Editing a nanobody against an MmcQ/YjbR family protein

The target is an MmcQ/YjbR family DNA-binding protein from Alphaproteobacteria.

Target sequence: MATLEDLRRLSLALPGAHEVAYKGDPWFNVGKKTFALFTDGRAIMKLDRGRQELLFEVRPQTFARCKVATVHWSWVELDHLDEAELGELVLEAWSQIVPKKVSRPFLGR

Starting nanobody, numbered sequentially along its chain: DVQLVESGGGLVQAGGSLRLSCAASGFTFSSKSMYWGRQAPGKGREWVSGISSSGSYTYYASSVKGRFTISRDNAKNTLYLQMNNLKPEDTALYYCATKRKGKPLADPGGAYWGQGTQVTVSS

In silico complex, binder last:
């Protein structure tokens, strides 16, 4: 099962990613934009709407809608994931906030 | 009225392949996420795979990831499941589903279901 340390390591391995503390919680950013954070024992990640559309329905115990202002994020239960699955989600979240020029080599063709 | 009709099941040896189809009518197919579920004898239902309305994103249960491929043809209102490297534990009634408006998929009565197509994998 995946942990905050896995989330941190996988996030910080991506181009331009860095960690900031906000009210004692780790937030993972590129520049001023956040793609993942950990608060109240759960992760919050910026996942694609198409992925959210499926996961909220088939895995509701692991993935839940998280409304932050006008942006739809996902609550994610890390200990329900293995490291490989977490890595896929972290890559997707990071790809949402960087230019396509930067993200394309990491997403495959 | 929503109708979902599965086909393509059958008896196959372990290691073999089958391709399931689901013909959909009675709703705007291209606007709905679609799902494959299965139920083995004496067991509960489980989700096998799902695909977003546009086809851009897919989901697979860990037990089938890498072996099964979901796809859709929105022009033909048809959902597909390509099943490769079949195992005896894949033996089940397979059915397609779509969510009812306003209800979670997992709720009682939350989905429209087809009658299913039987897949039997011999060892």
């Amino acid at each position: 099962m995946a942990t905050l340390e896995d989330l941190r390591r996988l996030s910080l391995a991506l181009p331009g990613a860095h960690e900031v503390a906000y009210k004692g919680d780790p937030w993972f950013n590129v520049g001023k934009k956040t793609f993942a954070l950990f608060t109240d024992g759960r992760a919050i990640m910026k996942l694609d709407r198409g992925r959210q559309e499926l996961l909220f329905e088939v895995r509701p115990q692991t993935f839940a809608r998280c409304k932050v202002a006008t942006v739809h994020w996902s609550w994610v239960e890390l200990d329900h994931l293995d490291e490989a699955e977490l890595g896929e989600l972290v890559l997707e979240a990071w790809s949402q906030i960087v230019p396509k020029k930067v993200s394309r080599p990491f997403l495959g063709r | 009225d929503v109708q979902l009709v599965e086909s393509g099941g059958g008896l196959v040896q372990a290691g073999g392949s089958l391709r399931l189809s689901c013909a959909a009518s009675g709703f705007t197919f291209s606007s709905k996420s679609m799902y494959w579920g299965r139920q083995a004898p004496g067991k509960g239902r489980e989700w096998v795979s799902g695909i977003s309305s546009s086809g851009s994103y897919t989901y697979y249960a860990s037990s089938v990831k890498g072996r099964f491929t979901i796809s859709r043809d929105n022009a033909k209102n048809t959902l597909y499941l390509q099943m490769n490297n079949l195992k005896p534990e894949d033996t089940a009634l397979y059915y397609c589903a779509t969510k009812r408006k306003g209800k979670p998929l997992a709720d009682p009565g939350g989905a429209y279901w087809g009658q299913g197509t039987q897949v039997t994998v011999s060892s």

Every structure here is predicted, and every effect comes from comparing computed interfaces rather than from measurement.

The first design changes binder Ser52 to Thr and Tyr57 to Glu, both in CDR2. Ser52 only grazes target Gly50, Glu53 and Leu54, while Tyr57 hydrogen-bonds to target Asp48 and lies against Gly50 and Arg51. Predicted binding goes up, and this design becomes the incumbent, the best so far and the base for further edits. Thr52 now rests on target Gly50 and Leu54, and binder Glu57 forms a salt bridge with target Arg51. The added methyl, the charge pair or both may outweigh having an acid near target Asp48.

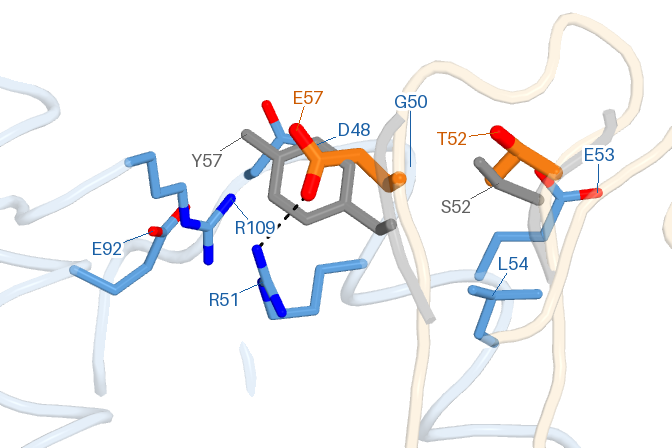
Tyr57 to Glu and Ser52 to Thr, with old side chains gray, new ones orange, and target residues including Asp48, Gly50, Arg51 and Leu54 blue. Only one of the repeated predictions is pictured each time, with dashes for its possible hydrogen bonds; the description keeps to bonds found in a majority of the models.

The next design returns binder Glu57 to Tyr and changes Leu105 to Val in CDR3. Binder Glu57 pairs with target Arg51, and Leu105 touches the target's own Glu57 and bonds to it through the backbone. What these edits produce is weaker predicted binding. Val105 adds target Val58, and binder Ala106 gains contacts too, but Tyr57 loses target Arg51 while regaining the bond to Asp48. The missing salt bridge is a plausible cost.

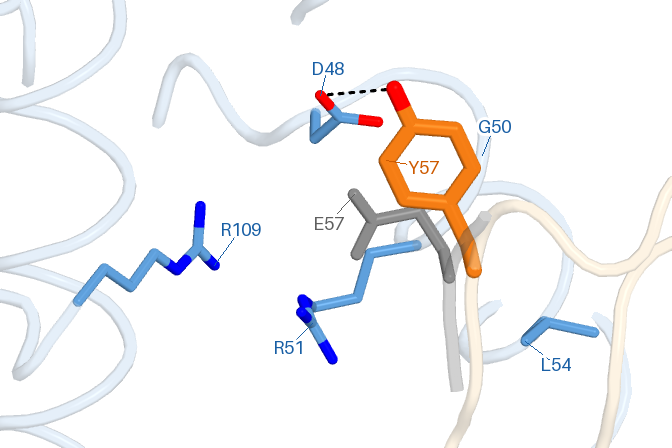
Glu57 to Tyr beside target Asp48, Gly50 and Arg51.

Binder Tyr35 in CDR1, which lies against target Leu54, Glu57 and Val58, now becomes Phe, and Leu105, on target Glu57, becomes Asn. Think of this pair as a large downgrade to modelled binding. The nanobody cannot be placed reliably, so there are no new contacts to show whether the lost hydroxyl or the polar Asn matters more.

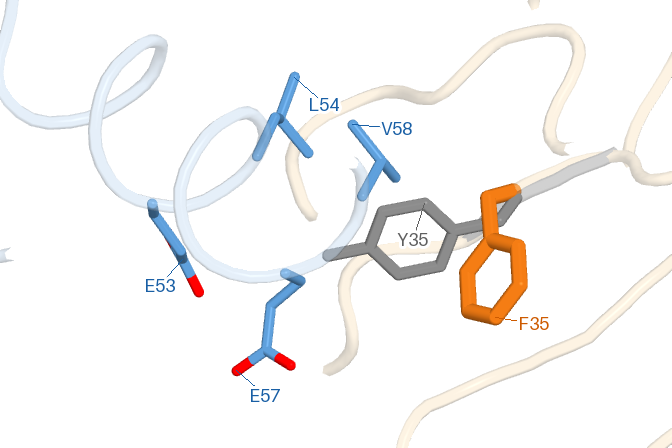
Tyr35 to Phe, laid onto the incumbent's pose, near target Leu54, Glu57 and Val58.

Another design changes binder Ser33 to Lys, Glu57 to Arg and Ala106 to Trp. Ser33 in CDR1 hydrogen-bonds to target Glu53, binder Glu57 pairs with target Arg51, and Ala106 skims target Glu57 and Pro60. The predicted effect on binding is about nil, and the incumbent stays. Lys33 touches target Leu54, Arg57 pairs with target Asp48, and Trp106 covers target Val58 and Pro60, bonding to the former's backbone. These gains may be offset at target Glu57, which loses its contact with binder Tyr35 and its bond to binder Leu105.

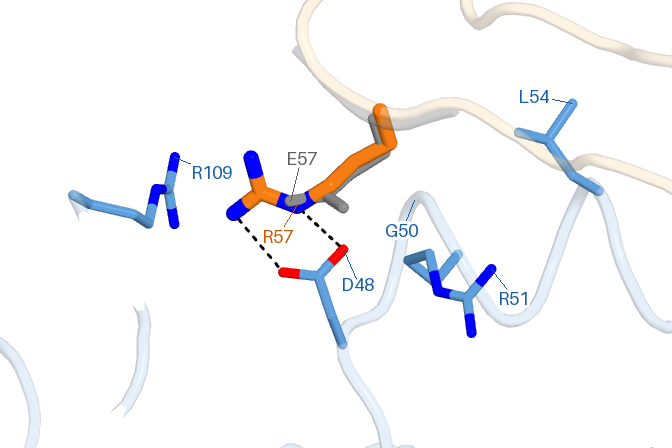
Glu57 to Arg beside target Asp48, Gly50 and Arg51.

Next come binder Tyr59 to Ile, Pro104 to Arg and Leu105 to Val. Tyr59 in CDR2 spans target Leu54, Leu55, Val58 and Arg59, while Pro104 brushes target Glu57 and Leu105 sits against it. It would seem that these edits leave predicted affinity higher, and all three enter the incumbent. Ile59 fits against target Arg51, Leu54 and Leu55, Arg104 reaches target Pro60, and Val105 adds target Val58. Binder Ala106 bonds backbone to backbone with target Glu57 and touches Val58 and Pro60, though binder Ser33 loses its hydrogen bond. Ala106 makes the same gains in the earlier Val105 design, suggesting that the shorter side chain lets CDR3 settle closer.

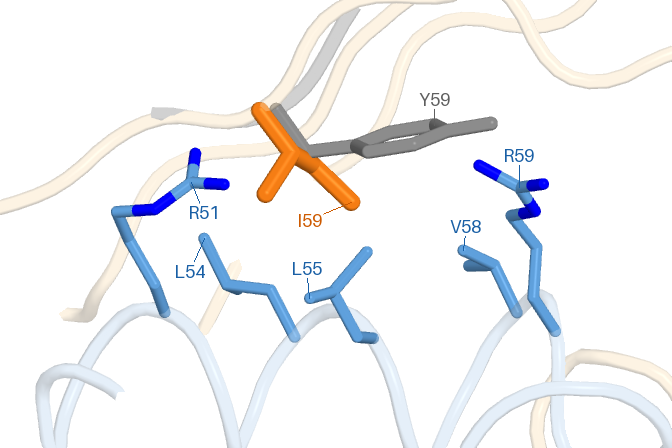
Tyr59 to Ile among target Arg51, Leu54, Leu55, Val58 and Arg59.

Binder Glu57, now touching target Asp48, Gly50 and Arg51 without a salt bridge, becomes Leu, and Lys99 in CDR3, resting on target Glu57, becomes Asn. With these edits, the design is predicted to rank below the incumbent. Asn99 keeps its contact, but neither Leu57 nor binder Ile59 reaches target Arg51. A hydrocarbon side chain probably suits this charged patch poorly.

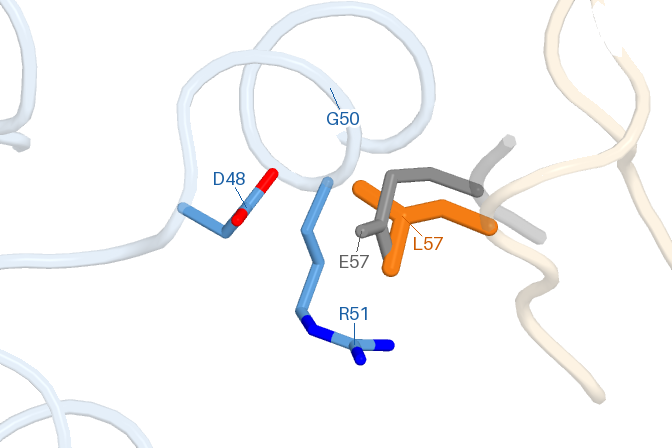
Glu57 to Leu beside target Asp48, Gly50 and Arg51.

The following design changes binder Ile59 to Arg, Arg104 to His and Val105 to Ile. Ile59 touches target Arg51, Leu54 and Leu55, Arg104 meets target Pro60, and Val105 meets target Glu57 and Val58. Predicted binding goes down sharply. No dependable complex emerges, so it is only a guess that a positive charge fits badly beside the target's leucines and Arg51.

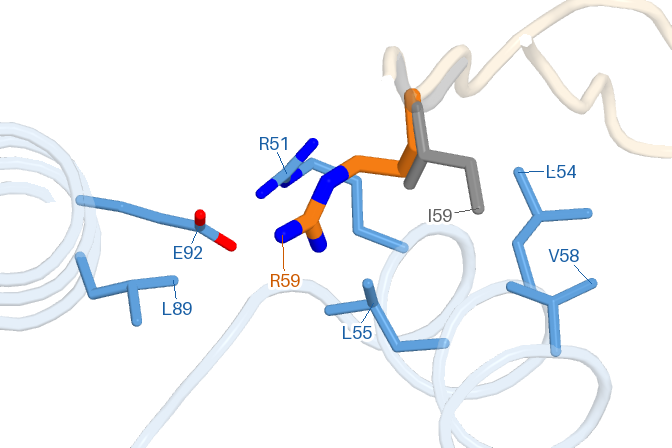
Ile59 to Arg, laid onto the incumbent's pose, near target Arg51, Leu54 and Leu55.

Now take binder Ser33 to Tyr, Ile51 to Arg and Ile59 to Phe. Ser33 and Ile51 hardly reach target Leu54, whereas Ile59 lies directly against it. What this combination produces is far weaker computed binding. The placement is too uncertain to interpret, although three larger side chains could crowd the interface or disturb the loops.

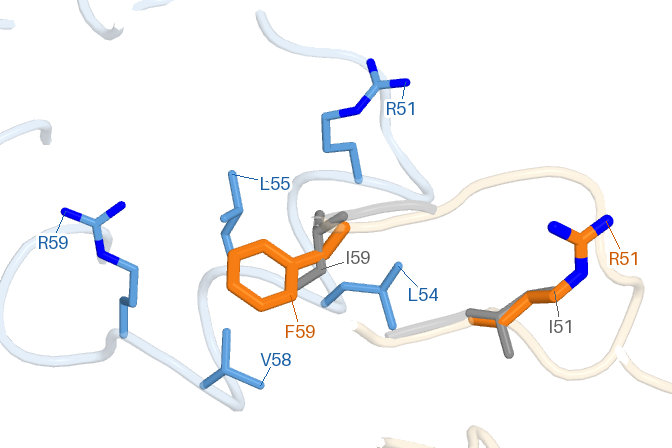
Ile59 to Phe and Ile51 to Arg, with target Arg51, Leu54, Leu55 and Val58.

Another design combines binder Gly50 to Pro, Ile59 to Met and Val105 to Tyr. Binder Gly50 in CDR2 grazes target Leu54, Ile59 touches target Arg51, Leu54 and Leu55, and Val105 covers target Glu57 and Val58. Think of these edits as a major downgrade to predicted binding. Pro50 gains target Leu54 and Val58 and Tyr105 keeps the old contacts, but Met59 loses target Arg51. Binder Tyr35, Glu57 and Ala106 also shed contacts, suggesting that the new shapes displace their neighbors.

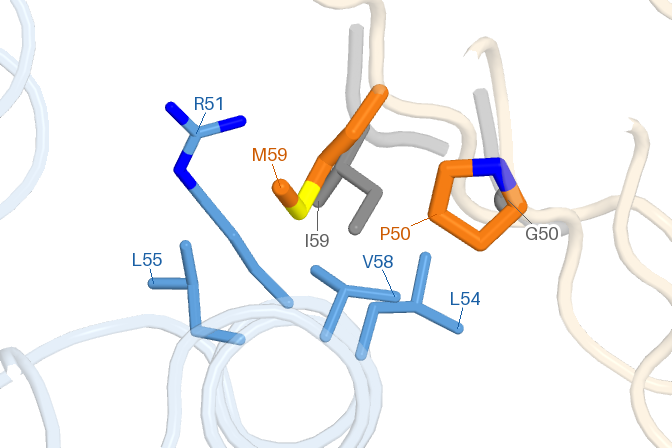
Ile59 to Met and Gly50 to Pro, with target Arg51, Leu54, Leu55 and Val58.

Next, binder Glu57 becomes Ser and Lys103 becomes Gly. The glutamate lies against target Gly50, Arg51 and the like-charged Asp48, and the lysine scarcely meets target Glu57. For binding to the target, the prediction is favorable, and both edits join the incumbent. Ser57 hydrogen-bonds to target Asp48 and retains Gly50 and Arg51, while Gly103 stays peripheral. Binder Ser33 regains its bond to target Glu53, and binder Arg104 adds target Glu57. Trading repulsion for a hydrogen bond is a likely benefit, though a more flexible CDR3 could contribute.

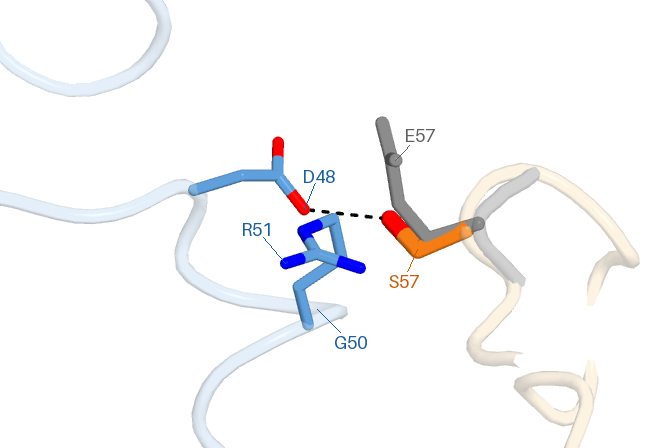
Glu57 to Ser beside target Asp48, Gly50 and Arg51.

The next edits are binder Ser33 to Gln, Ser57 to Tyr and Arg104 to Tyr. The serines bond to target Glu53 and Asp48 respectively, and Arg104 touches target Glu57 and Pro60. It would seem that these edits leave modelled affinity much lower. Tyr104 keeps its partners and binder Lys99 gains a salt bridge with target Glu57, but Gln33 and Tyr57 touch the target without replacing either serine's hydrogen bond, which may explain the drop.

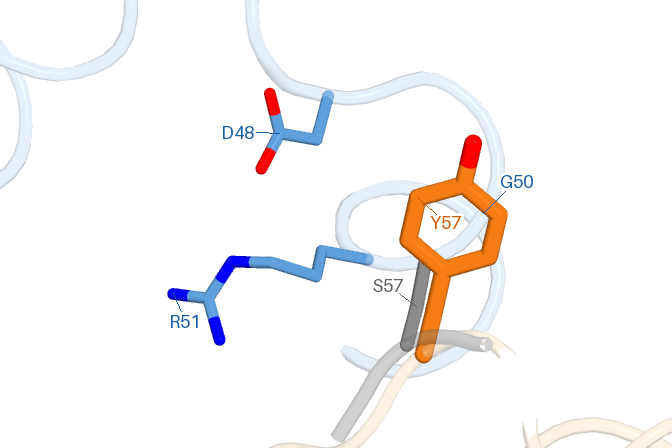
Ser57 to Tyr beside target Asp48, Gly50 and Arg51.

Binder Tyr35, against target Leu54, Glu57 and Val58, now becomes Met, and Thr52, against target Gly50 and Leu54, becomes Gln. With this pair, the design is expected to rank below the incumbent. Met35 keeps the same partners. Gln52 gives up its packing to bond with target Glu53, which loses its bond to binder Ser33, so the design appears to sacrifice packing merely to move a hydrogen bond.

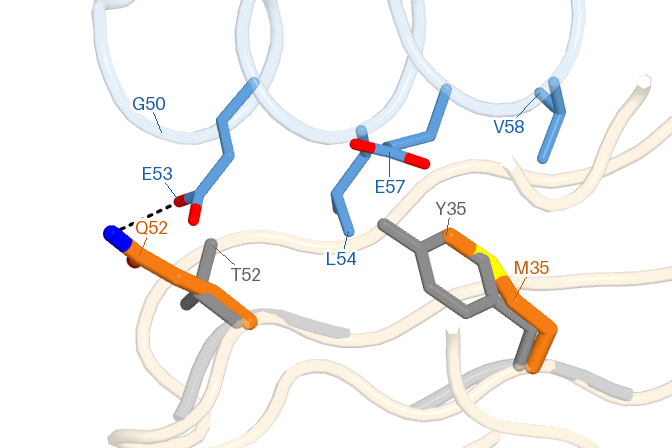
Tyr35 to Met and Thr52 to Gln, with target Gly50, Glu53, Leu54, Glu57 and Val58.

Consider binder Ser33 to Lys, Thr52 to Asp and Ser57 to Gly. The serines bond to target Glu53 and Asp48, and Thr52 rests on target Gly50 and Leu54. Predicted binding goes down. Lys33 touches target Glu53 and Leu54 without a hydrogen bond, and Asp52 and Gly57 make little contact. The loss of several small, close interactions probably adds up.

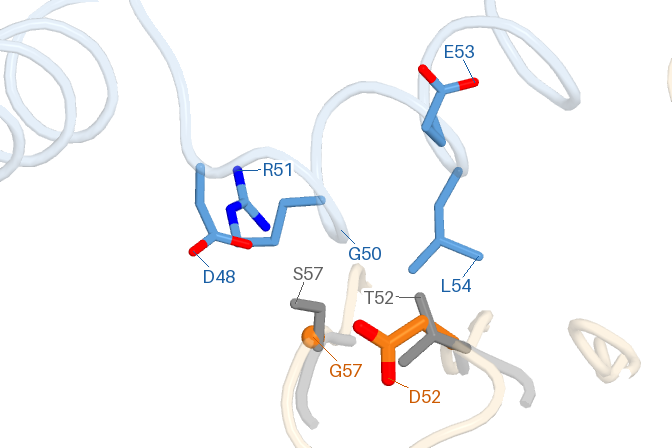
Ser57 to Gly and Thr52 to Asp, with target Asp48, Gly50, Arg51, Glu53 and Leu54.

Binder Gly50, just within reach of target Leu54, next becomes Leu, and Lys99, on target Glu57, becomes His. What the two edits produce is much weaker predicted binding. There is no trustworthy arrangement to inspect, but together with the Pro50 design this hints that binder position 50 has little spare room.

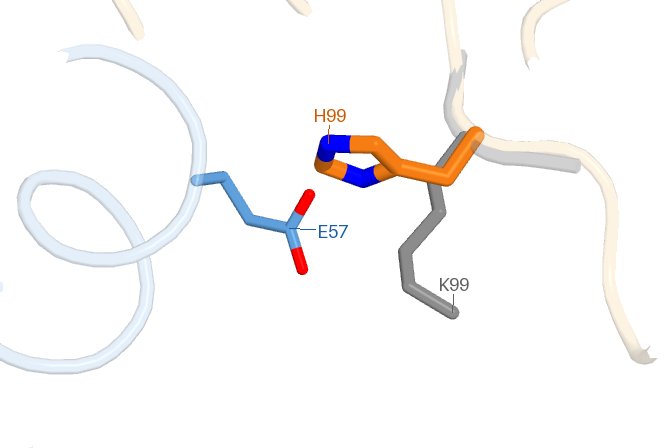
Lys99 to His, laid onto the incumbent's pose, near target Glu57.

Another design changes binder Tyr35 to Lys and Ile59 to Val. Tyr35 covers target Leu54, Glu57 and Val58, and Ile59 covers target Arg51, Leu54 and Leu55. Think of this as a steep downgrade to computed binding. Val59 keeps its partners, while Lys35 forms a salt bridge with target Glu57 but leaves Leu54, and binder Ser33 switches from target Glu53 to Glu57. A charge pair apparently cannot repay the lost packing.

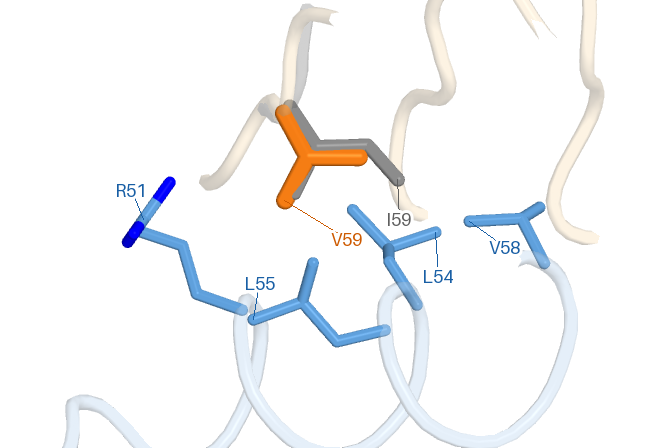
Ile59 to Val among target Arg51, Leu54, Leu55 and Val58.

Binder Thr58, whose backbone bonds to target Arg51, now becomes Asn, and Ile59, on target Arg51, Leu54 and Leu55, becomes Leu. The predicted effect on binding is essentially none, so the incumbent remains. The backbone bond survives, and Leu59 holds both target leucines, although it and binder Ser57 no longer touch target Arg51. Similar branched hydrocarbons seem able to do the same job here.

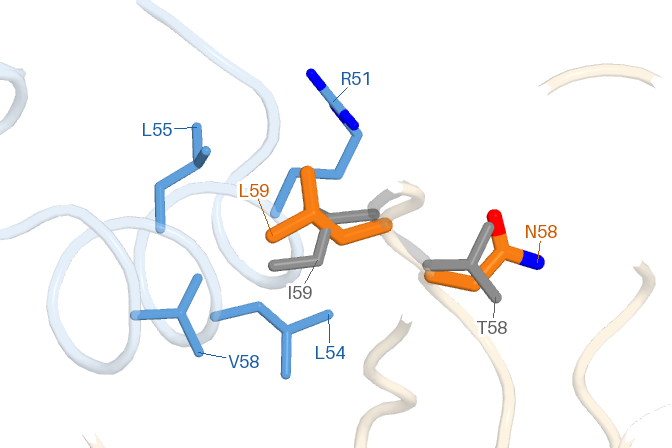
Ile59 to Leu and Thr58 to Asn, with target Arg51, Leu54, Leu55 and Val58.

Next are binder Tyr35 to Met and Ser57 to Leu, replacing the ring on target Leu54, Glu57 and Val58 and the serine bonded to target Asp48. It would seem that they leave predicted affinity far lower. Met35 misses target Leu54, Leu57 loses the hydrogen bond and target Arg51, and binder Ser33 and Val105 lose contacts as well. As before, leucine looks ill suited to binder position 57, though Met35 may share the blame.

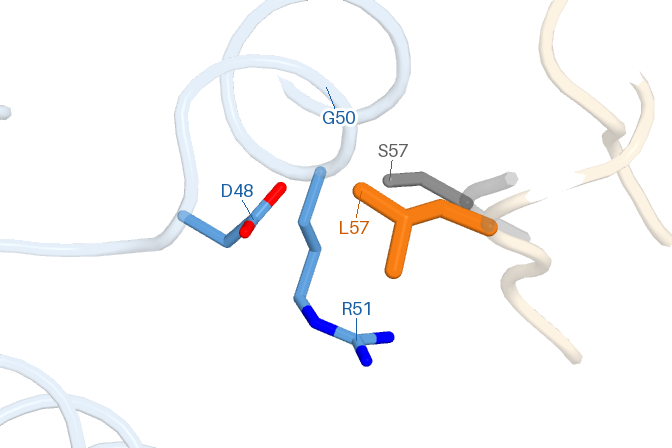
Ser57 to Leu beside target Asp48, Gly50 and Arg51.

Binder Thr52, on target Gly50 and Leu54, now becomes Asp, and Ile59, on target Arg51, Leu54 and Leu55, returns to Tyr. With these edits, the design is predicted to rank far below the incumbent. Tyr59 trades target Arg51 for Val58 and Arg59, the latter losing contact with binder Trp47. Asp52 makes almost no contact, and binder Ser33 loses its bond to target Glu53. An acid near that glutamate may be unwelcome, consistent with the other Asp52 design.

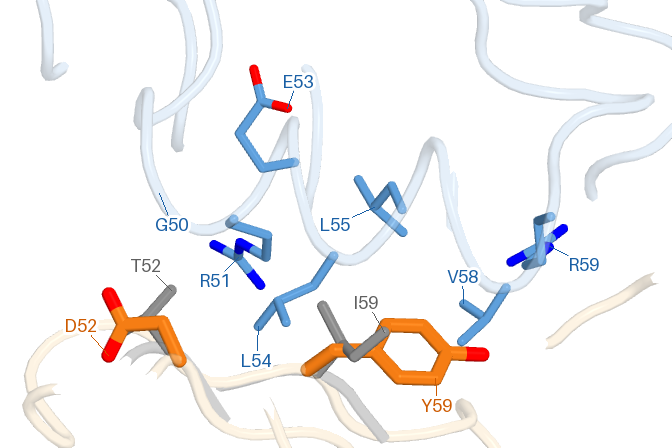
Ile59 to Tyr and Thr52 to Asp, with target Arg51, Glu53, Leu54, Leu55, Val58 and Arg59.

Another design changes binder Tyr35 to His and Ile51 to Val. Tyr35 lies on target Leu54, Glu57 and Val58, while Ile51 only skims target Leu54. Modelled binding goes down. Val51 remains marginal, and His35 hydrogen-bonds to target Glu57 but leaves Leu54 and Val58, while binder Val105 loses its backbone bond. The smaller, more polar ring probably covers the hydrophobic surface less well.

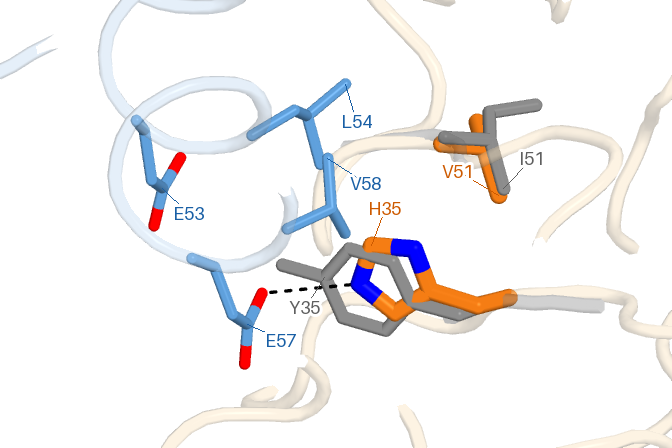
Tyr35 to His and Ile51 to Val, with target Glu53, Leu54, Glu57 and Val58.

The best design overall carries Ser52 to Thr, Tyr57 to Ser, Tyr59 to Ile, Lys103 to Gly, Pro104 to Arg and Leu105 to Val. Its interface is confidently modelled, and its predicted binding is far better than that of the starting nanobody.

Final sequence: DVQLVESGGGLVQAGGSLRLSCAASGFTFSSKSMYWGRQAPGKGREWVSGITSSGSSTIYASSVKGRFTISRDNAKNTLYLQMNNLKPEDTALYYCATKRKGGRVADPGGAYWGQGTQVTVSS

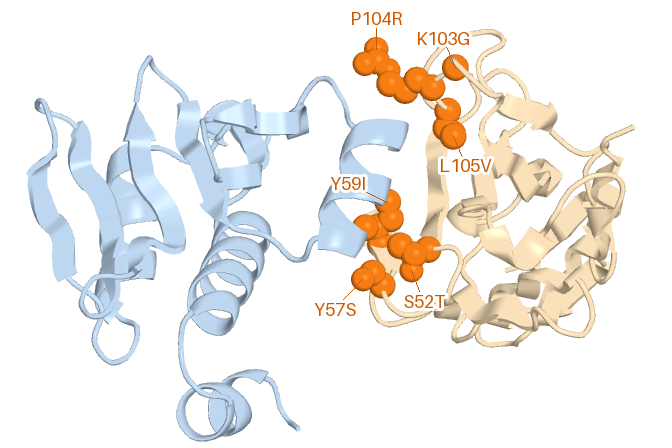
The final complex, with the target pale blue, the binder pale orange, and side chains that differ from the start as orange spheres.

The predictions favor a binder that covers the target's helical Leu54, Leu55 and Val58 and offers hydrogen bonds to the charged residues around them. On the binder, that means Tyr at 35, Thr at 52 and Ile or Leu at 59, with framework Trp47 against target Val58 and Arg59. Around this center, small hydroxyl side chains are favored, with binder Ser33 bonding to target Glu53 and binder Ser57 to target Asp48. The backbone of binder Thr58 holds target Arg51, and framework Lys65 pairs with target Glu88. In CDR3, Val105 appears to let the backbone engage target Glu57, with binder Lys99, Arg104 and Ala106 completing the cover from there to target Pro60.

Because the edits all come in combinations, single-residue preferences remain inferences. On the binder, the predictions argue against replacing Tyr35, enlarging Gly50, or placing Asp or Gln at 52, Leu or Tyr at 57, or an aromatic or Arg at 59. They tend to favor keeping the existing packing and hydrogen bonds over gaining a salt bridge at their expense.